An antibody Fv against a CoA-binding domain-containing protein

The surface covered by this antibody Fv ran from the target's first helix, across neighbouring loops and strands, to its C-terminal end, mixing lysines and glutamates with an aromatic patch. The target was a CoA-binding domain-containing protein from unclassified Alphaproteobacteria. All the structures were predicted, and every outcome was computed from the modelled interface rather than measured.

The target sequence was: MEKQIKEILSSTKTIAIVGASSNQAKDSFKVMRYLQNSGYKIIPINPFNPGARILDETVCSDLQEVKLRIDLVNVFRPSNETPVIAEQAAKIGTEALWLQLGITNSEARKIAETANIEFIENKCTMQEHKKIFKK

The starting binder was: VH: EVQLVESGGGLVQPGGSLRLSCAASGFTLDYGPFHWVRQAPGKGLEWVASIRTLSRRTSYADSVKGRFTISADTSKNTAYLQMNSLRAEDTAVYYCAREVRVEDESTDGTASIFYWGQGTLVTVSS VL: DIQMTQSPSSLSASVGDRVTITCRASQSYVWSVAWYQQKPGKAPKLLIYSTSNLASGVPSRFSGSRSGTDFTLTISSLQPEDFATYYCQQNFSDPGTFGQGTKVEIK

Computed backbone of the complex, before any changes:
């Protein structure tokens, strides 16, 4: 697990944020800003605000709309929505699927593992990134 | 101190094989990707191969696909480049590089940078 | 694969001159590059990471910028120790690729 997280964060270049919000008080915004400041290309995914801009990035309505390769799908959606998101991640052939802190789903895990996608759940990408690279 | 030491270069005939090694030490993060980059005499830098050390996912330049194989041994913190069916145009200094994510004091984040070895010369000549 | 097209391939300049080197990415989604300096017989040395950030110990006469797919390395006042070959590199996606290099020579 710790080794898996280190490799994912060391080799990832592009991160799709599913459940992106422009609300600066929201965790998804704070995590997006941190990851963007760390040099990752952030692709906000939100079906309700396509074409809007968050942190100077154009919001896409879903993962299939994204034109460049996505290395990591980072999910800020309720656990019961994550199997559908895992199917979408499998269709685009991403390297890793990461469910944020408090988000877990055994069906999503099975979908990711069957598709040979690295799977992380119930962890914050920002918190894990800080543990590894800051101090 | 961070150190990458390449070895295994030498003189080889066309069609021959060599295996290069890259031993890494002094890194605070043991799992960053390894890369091989080569430079022919008087020419520029050419990326050759990369490996993600845990997942073993690899990528290769078109010029070496099917002839070169990159591998890694995480227990030894070492990467390898097996070079088969060598050609004269493979003559180059071969650098090992390791991609490492470091703190970026100019932002509240991090950056990904390459650390380089000093290179090992491969000469392919009759 | 992403191609990085670097220009010029060489240039001659005098100490004190302003020097610019351009690297063009083949794909519009390349948003950052690194710049390296290489002297004969030595490994490349990092100058600029993330397009515009100076690496530790690099003099402030070096700067980097981006306009669309064009990335630029500028040396504001060329010094004798700046004679070298310069490379841009994208490492946005695997494989990381290099520009062809620019050799900077003294006039």
């Amino acid at each position: 697990m710790e080794k898996q997280i280190k490799e994912i964060l060391s080799s990832t270049k592009t991160i799709a944020i599913v459940g992106a919000s422009s609300n600066q008080a929201k965790d998804s915004f704070k995590v997006m800003r941190y990851l963007q400041n760390s040099g990752y290309k952030i692709i906000p995914i939100n079906p309700f605000n396509p074409g809007a801009r968050i942190l100077d990035e154009t919001v896409c309505s879903d993962l299939q709309e994204v034109k460049l390769r996505i290395d990591l799908v980072n999910v800020f959606r309720p656990s019961n929505e994550t199997p559908v998101i895992a199917e979408q991640a499998a269709k685009i052939g991403t390297e890793a699927l990461w469910l944020q802190l408090g988000i877990t789903n055994s069906e999503a895990r099975k979908i990711a593992e069957t598709a040979n996608i690295e799977f992380i759940e119930n962890k914050c990408t920002m918190q894990e990134h800080k543990k590894i690279f800051k101090k | 101190e961070v150190q990458l030491v390449e070895s295994g270069g030498g003189l080889v005939q066309p069609g021959g094989s060599l295996r290069l090694s890259c031993a890494a030490s002094g890194f605070t993060l043991d799992y960053g990707p390894f890369h091989w980059v080569r430079q022919a005499p008087g020419k520029g830098l050419e990326w050759v191969a990369s490996i993600r050390t845990l997942s073993r996912r690899t990528s290769y330049a078109d010029s070496v696909k099917g002839r070169f194989t990159i591998s890694a041994d995480t227990s030894k913190n070492t990467a390898y480049l097996q070079m088969n069916s060598l050609r004269a145009e493979d003559t180059a200094v071969y650098y090992c590089a390791r991609e490492v994510r470091v703190e970026d004091e100019s932002t509240d984040g991090t950056a990904s940078i390459f650390y380089w070895g000093q290179g090992t010369l491969v000469t392919v000549s009759s | 694969d992403i191609q990085m097209t670097q220009s010029p391939s060489s240039l001659s300049a005098s100490v004190g001159d302003r020097v610019t080197i351009t690297c063009r990415a083949s794909q519009s989604y390349v948003w950052s590059v690194a710049w390296y300096q290489q002297k004969p017989g030595k490994a490349p040395k990092l100058l600029i990471y993330s397009t515009s950030n100076l690496a530790s110990g690099v003099p402030s006469r070096f700067s980097g910028s981006r306009s669309g797919t064009d990335f630029t390395l500028t040396i504001s006042s060329l010094q004798p120790e700046d004679f070298a070959t310069y490379y841009c590199q994208q490492n946005f996606s695997d494989p990381g690729t290099f520009g062809q290099g620019t050799k900077v020579e003294i006039k």

I will mark the binder's heavy and light chain residues with H: and L: and leave target residues bare, numbering sequentially along each chain. Each variant was made from, and compared with, the baseline, meaning the best design up to that point.

The first variant combined H:R101Q and L:D94L. In CDR-H3, H:R101 had hydrogen-bonded to Y40 and the S38 backbone while lying against Y40, H129 and F133; in CDR-L3, L:D94 had formed a salt bridge with K13. Predicted affinity decreased sharply, and the binder could not be placed reliably. Either lost charge may have mattered, as may glutamine's shorter reach.

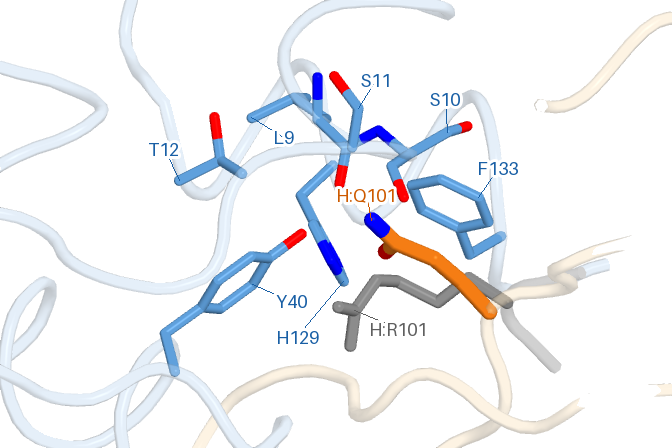
H:R101Q is overlaid on the baseline pose near Y40, H129 and F133, with the old side chain gray, the new one orange and target residues blue. Each close-up shows one of several predicted models, with close polar atoms joined by dashes; the text goes by what most predictions agree on, which may be fewer bonds.

Next came H:R101I with H:E103G, changing that same arginine and a glutamate that had touched K134 and hydrogen-bonded to the K135 backbone. The pair was predicted to impair binding severely. No dependable structure emerged, but isoleucine lacks arginine's hydrogen-bonding tip, and glycine may have loosened the loop.

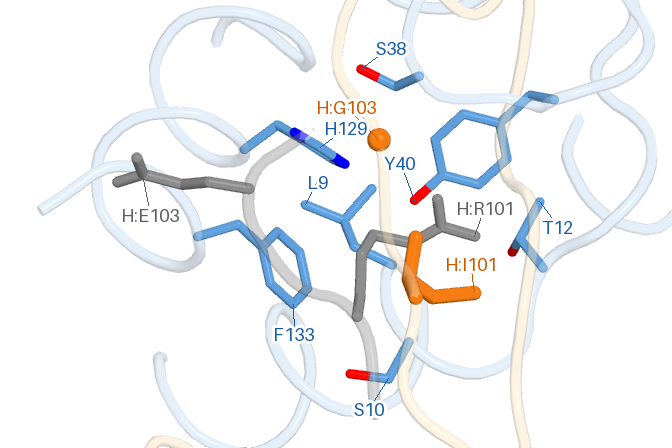
H:R101I and H:E103G are overlaid on the baseline pose near S38, Y40 and F133.

H:D108I replaced a CDR-H3 aspartate that had only grazed Y34 and K134. This mutation was predicted to destabilize the complex, and left its geometry uncertain. Such faint contacts hardly explained the loss; perhaps a branched, hydrophobic residue suited the loop poorly.

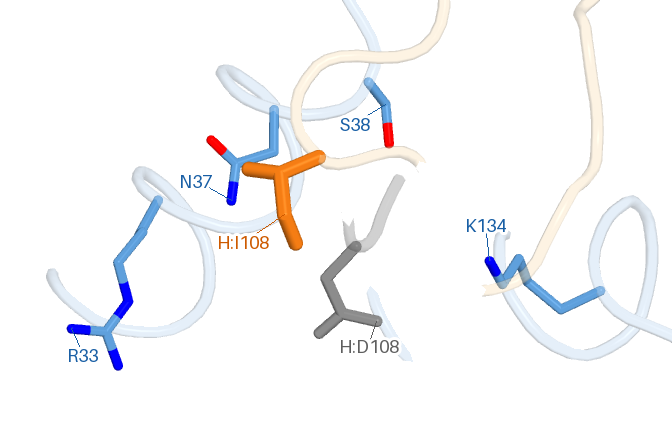
H:D108I is overlaid on the baseline pose near N37, S38 and K134.

Another variant paired H:L54I with L:S93T. The CDR-H2 leucine had rested against K3 and E7, its backbone hydrogen-bonding to E7, while the serine had no consistent partner. Predicted affinity was essentially unchanged. Isoleucine kept both interactions with E7 but lost K3, and threonine brushed K13. Elsewhere, H:L29 left I132 and F133, and H:E99 lost its salt bridge to K13, with no evident net cost.

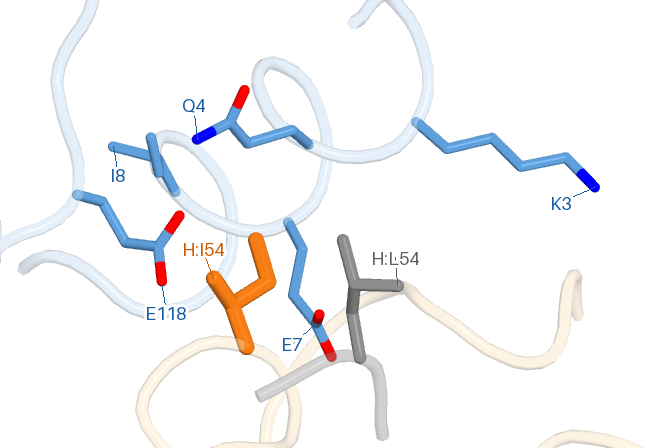
H:L54I is shown with K3, Q4 and E7.

H:T110L changed a CDR-H3 threonine that had hydrogen-bonded to S38 through both backbone and side chain, and leaned on H129 and F133. Predicted affinity decreased. The new contacts were unclear, but leucine is larger and has no hydroxyl, so this site probably preferred something small and polar.

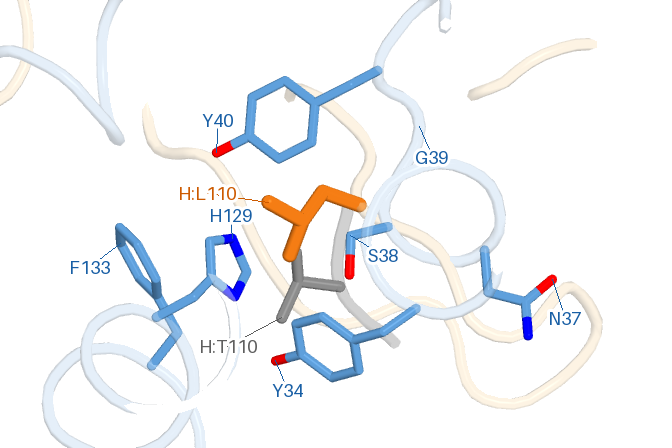
H:T110L is overlaid on the baseline pose near S38, H129 and F133.

That threonine changed again in H:T110H, alongside H:L29D, which replaced the CDR-H1 leucine lying against I132 and F133. Together they were predicted to destabilize the complex greatly, and no clear binding mode remained. Histidine may have crowded the threonine's site, while aspartate would have brought a charge to hydrophobic neighbours.

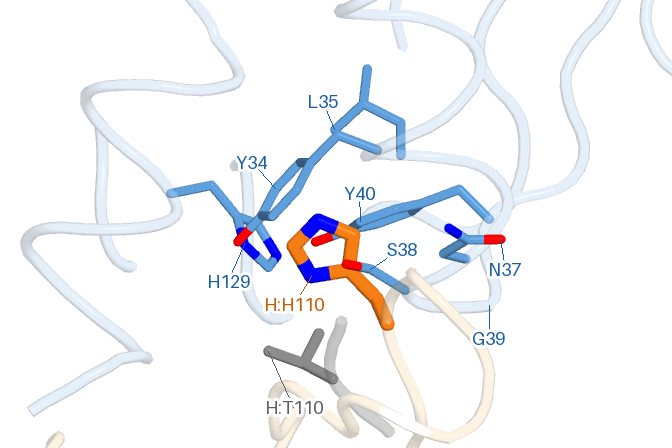
H:T110H is overlaid on the baseline pose near S38, Y40 and H129.

H:R101Q was then combined with L:N91Y, altering the arginine at the aromatic patch and an asparagine whose backbone had hydrogen-bonded to K13. A large decrease in predicted affinity followed, without a trustworthy pose. Losing the arginine was a plausible cause, though the bulky tyrosine could also have contributed.

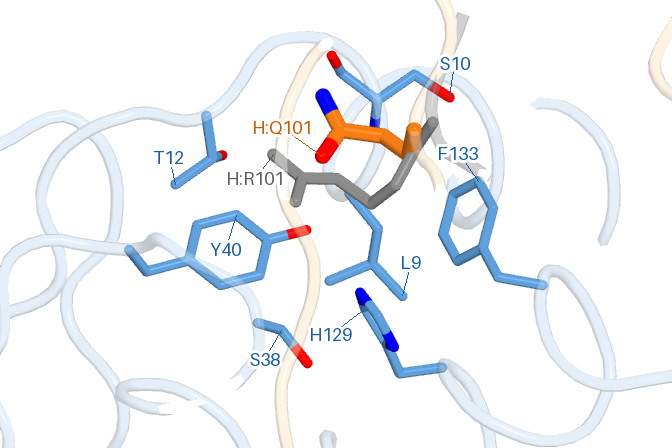
H:R101Q is overlaid on the baseline pose near S38, Y40 and H129.

H:P33G and H:R57Y replaced a CDR-H1 proline resting on S11 and a CDR-H2 arginine salt-bridged to E95. These mutations were predicted to impair binding greatly. The binder's placement was unresolved, so added loop flexibility and the missing charge pair both remained possible reasons.

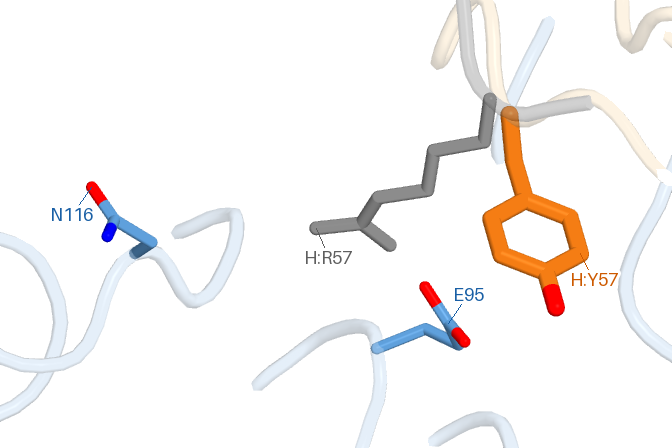
H:R57Y is overlaid on the baseline pose near E95 and N116.

In the variant carrying H:E99N and L:F92W, the old glutamate had paired with K13, and the phenylalanine had lain against T14 and K41. Predicted affinity decreased, and the new contacts could not be assigned with confidence. Neutral asparagine could not have kept the salt bridge, and tryptophan may have been too large.

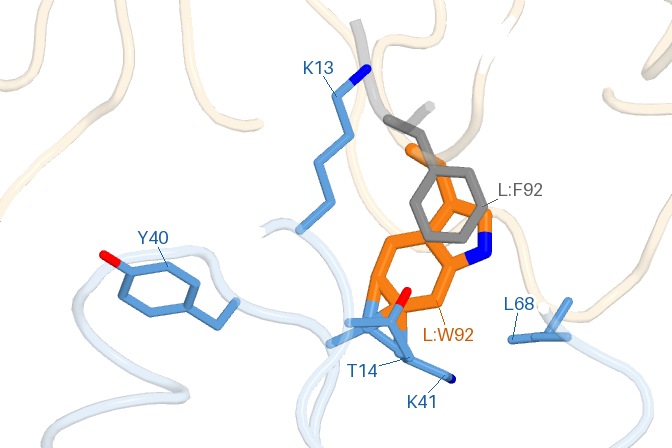
L:F92W is shown with K13, T14 and K41.

Then came H:L54Y with L:F92L, changing the leucine on K3 and E7 and the phenylalanine on T14 and K41. This combination was predicted to improve binding, and it became the baseline. Tyrosine kept the leucine's contacts and added Q4, whereas L:L92 only skimmed K13, T14 and D71. Nearby, H:R52 gained contact with E7, H:S55 added a hydrogen bond to it, and H:R57 formed a salt bridge with E118, although H:L29 lost I132 and H:T110 lost a hydrogen bond to S38. The broad ring may have seated CDR-H2 better along the first helix, but the two mutations were not tested separately here.

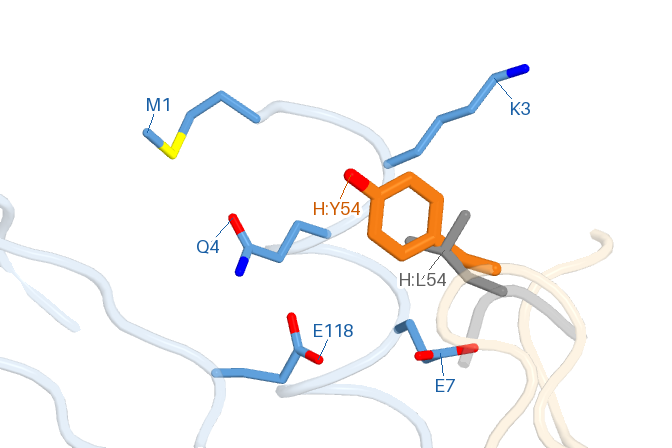
H:L54Y is shown with K3, Q4, E7 and E118.

H:Y54D and H:R101Q replaced that tyrosine on K3, Q4 and E7, and the arginine, which now touched Y40 and F133 and hydrogen-bonded to the backbones of L9, T12 and S38. Predicted affinity decreased steeply, with no reliable arrangement of the complex. Besides the likely loss of the arginine's network, aspartate may have been repelled by E7.

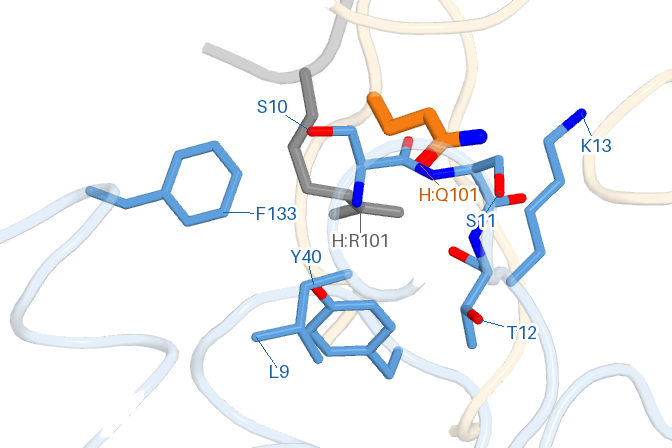
H:R101Q is overlaid on the baseline pose near L9, T12, Y40 and F133.

The single mutation L:S93Q lengthened a CDR-L3 serine that had scarcely reached R69. It was predicted to stabilize the complex and was carried forward. Glutamine lay against L68 and R69 and hydrogen-bonded to the R69 backbone. Its length probably let the amide span a gap, consistent with the shorter threonine having made no such contact earlier.

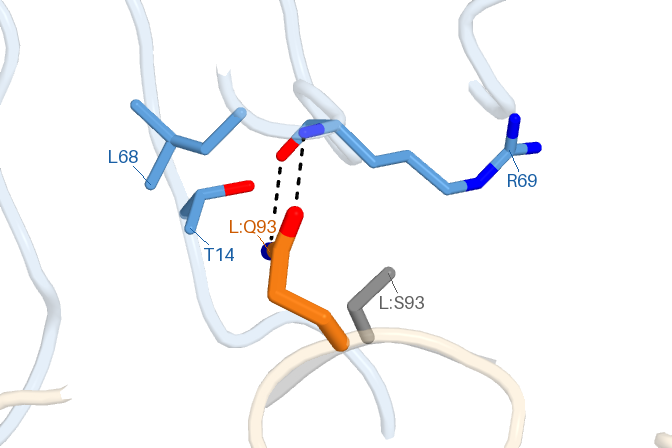
L:S93Q is shown with T14, L68 and R69.

H:Y54L and L:Q93S restored two starting residues, replacing the tyrosine on the first helix and the glutamine on L68 and R69. The reversal was predicted to impair binding strongly. Leucine held only E7, serine merely brushed K13, and neighbouring CDR-H2 contacts with E7 and E118 disappeared. Gains elsewhere at K134, S38 and Y40 apparently could not compensate. Since only L:F92L remained, that mutation alone seemed insufficient to explain the progress so far.

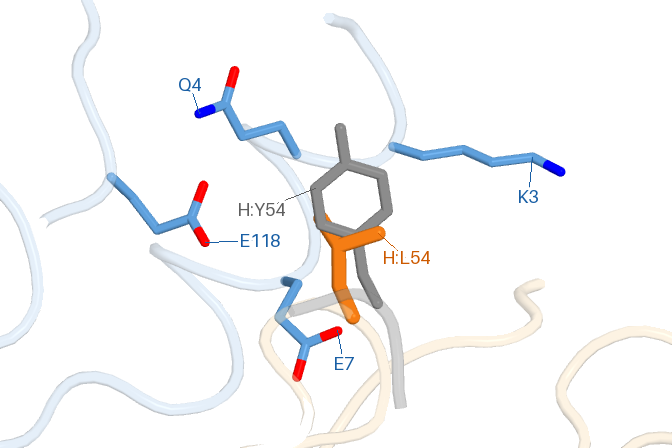
H:Y54L is shown with K3, Q4, E7 and E118.

Two lysines entered with H:Y31K and H:R52K. The CDR-H1 tyrosine had rested on K3 and K6; the arginine had touched E7, hydrogen-bonded to S11 and formed a salt bridge with E95. Predicted affinity decreased greatly. The binder shifted, losing contacts with F133 and L68. H:K52 still touched S11 and paired with E95 but lacked the hydrogen bond, while H:K31 found no stable partner. Repulsion from K3 and K6, or the loss of arginine's broader tip, could have been responsible.

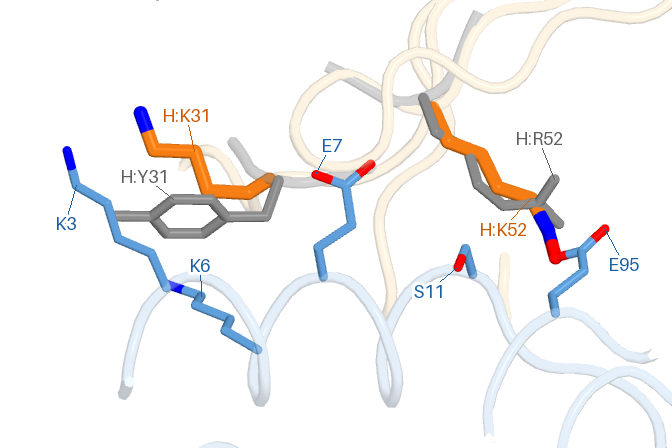
H:R52K and H:Y31K are shown with K3, K6, E7, S11 and E95.

H:E99V and H:D108E changed the glutamate paired with K13 and an aspartate that now had no lasting contact. The variant was predicted to destabilize the complex. Valine made no persistent contact, and H:R57 no longer lay against E118. New hydrogen bonds joined the H:E108 backbone to K134 and H:T110 to H129, but the missing salt bridge probably outweighed them.

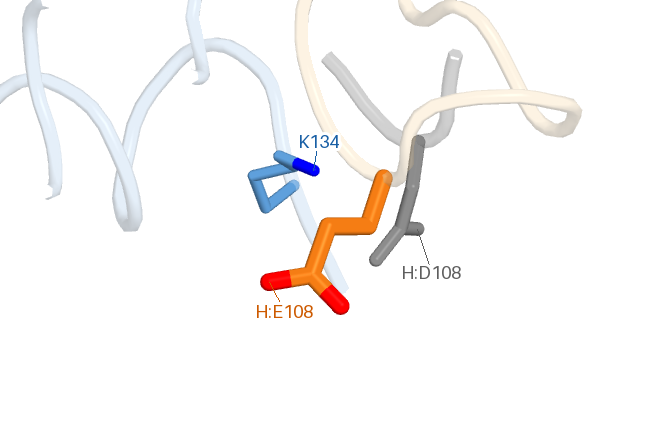
H:D108E is shown with K134.

H:R52T and H:R101W replaced two arginines, one engaging E7, S11 and E95, the other bonding to the L9 and T12 backbones and touching S10, Y40 and F133. The result was a large decrease in predicted affinity and an uncertain pose. Threonine was presumably unable to replace the salt bridge, and tryptophan, though aromatic, could not have supplied arginine's multiple hydrogen bonds.

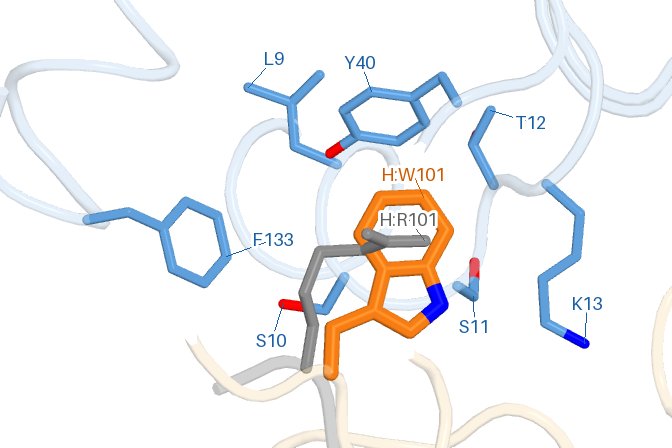
H:R101W is overlaid on the baseline pose near L9, T12, Y40 and F133.

H:D108G and L:G96L altered two residues without regular target contacts, in CDR-H3 and CDR-L3. Predicted affinity increased, and both mutations were kept. The H:G108 backbone hydrogen-bonded to K134, L:L96 had no steady partner, and packing was lost between H:R52 and E95 and between L:Q93 and L68. The contacts did not fully explain the gain, since glutamate at H:108 had made the same bond. Glycine may have eased a turn that isoleucine resisted, or leucine may have supported the binder internally.

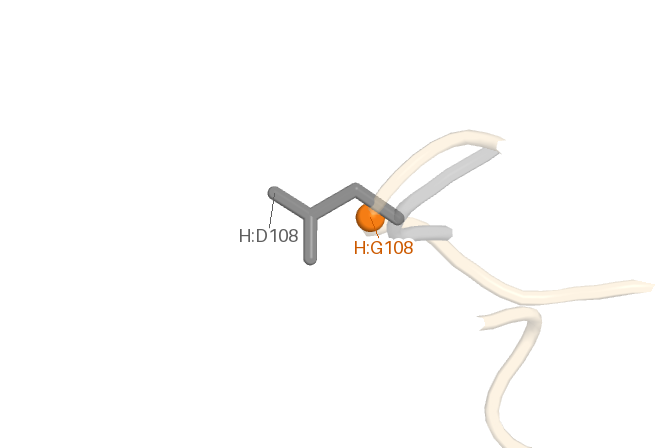
H:D108G is shown with no target residue close enough to be drawn.

That variant was the best overall, with a large increase in predicted affinity over the start and a confidently modelled interface. It carried H:L54Y, H:D108G, L:F92L, L:S93Q and L:G96L.

Its sequence was: VH: EVQLVESGGGLVQPGGSLRLSCAASGFTLDYGPFHWVRQAPGKGLEWVASIRTYSRRTSYADSVKGRFTISADTSKNTAYLQMNSLRAEDTAVYYCAREVRVEDESTGGTASIFYWGQGTLVTVSS VL: DIQMTQSPSSLSASVGDRVTITCRASQSYVWSVAWYQQKPGKAPKLLIYSTSNLASGVPSRFSGSRSGTDFTLTISSLQPEDFATYYCQQNLQDPLTFGQGTKVEIK

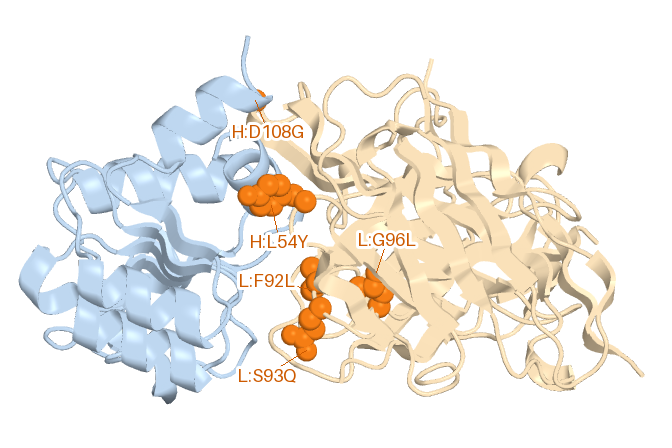
The whole final complex is shown with the target pale blue, the binder pale orange and side chains that differ from the start as orange spheres.

So what did this target want from a binder? The predictions favored arginine at H:101, bonding to the L9, T12 and S38 backbones while lying against Y40 and F133. Every variant lacking it was predicted to bind far more weakly, although each also carried a second mutation. Beside it, they favored a small polar threonine at H:110 and an acid at H:99 facing K13.

Along the first helix, the preferred designs had tyrosines at H:31 and H:54, CDR-H2 hydrogen bonds around E7, and arginines at H:52 and H:57 for E95 and E118. Glutamine at L:93, reaching R69, was the only gain traced to a single mutation; glycine at H:108 and leucines at L:92 and L:96 were favored only in combination. The predictions argued against enlarging H:110 or placing isoleucine at H:108 and, less directly, against removing salt bridges or setting like charges beside K3, K6 and E7.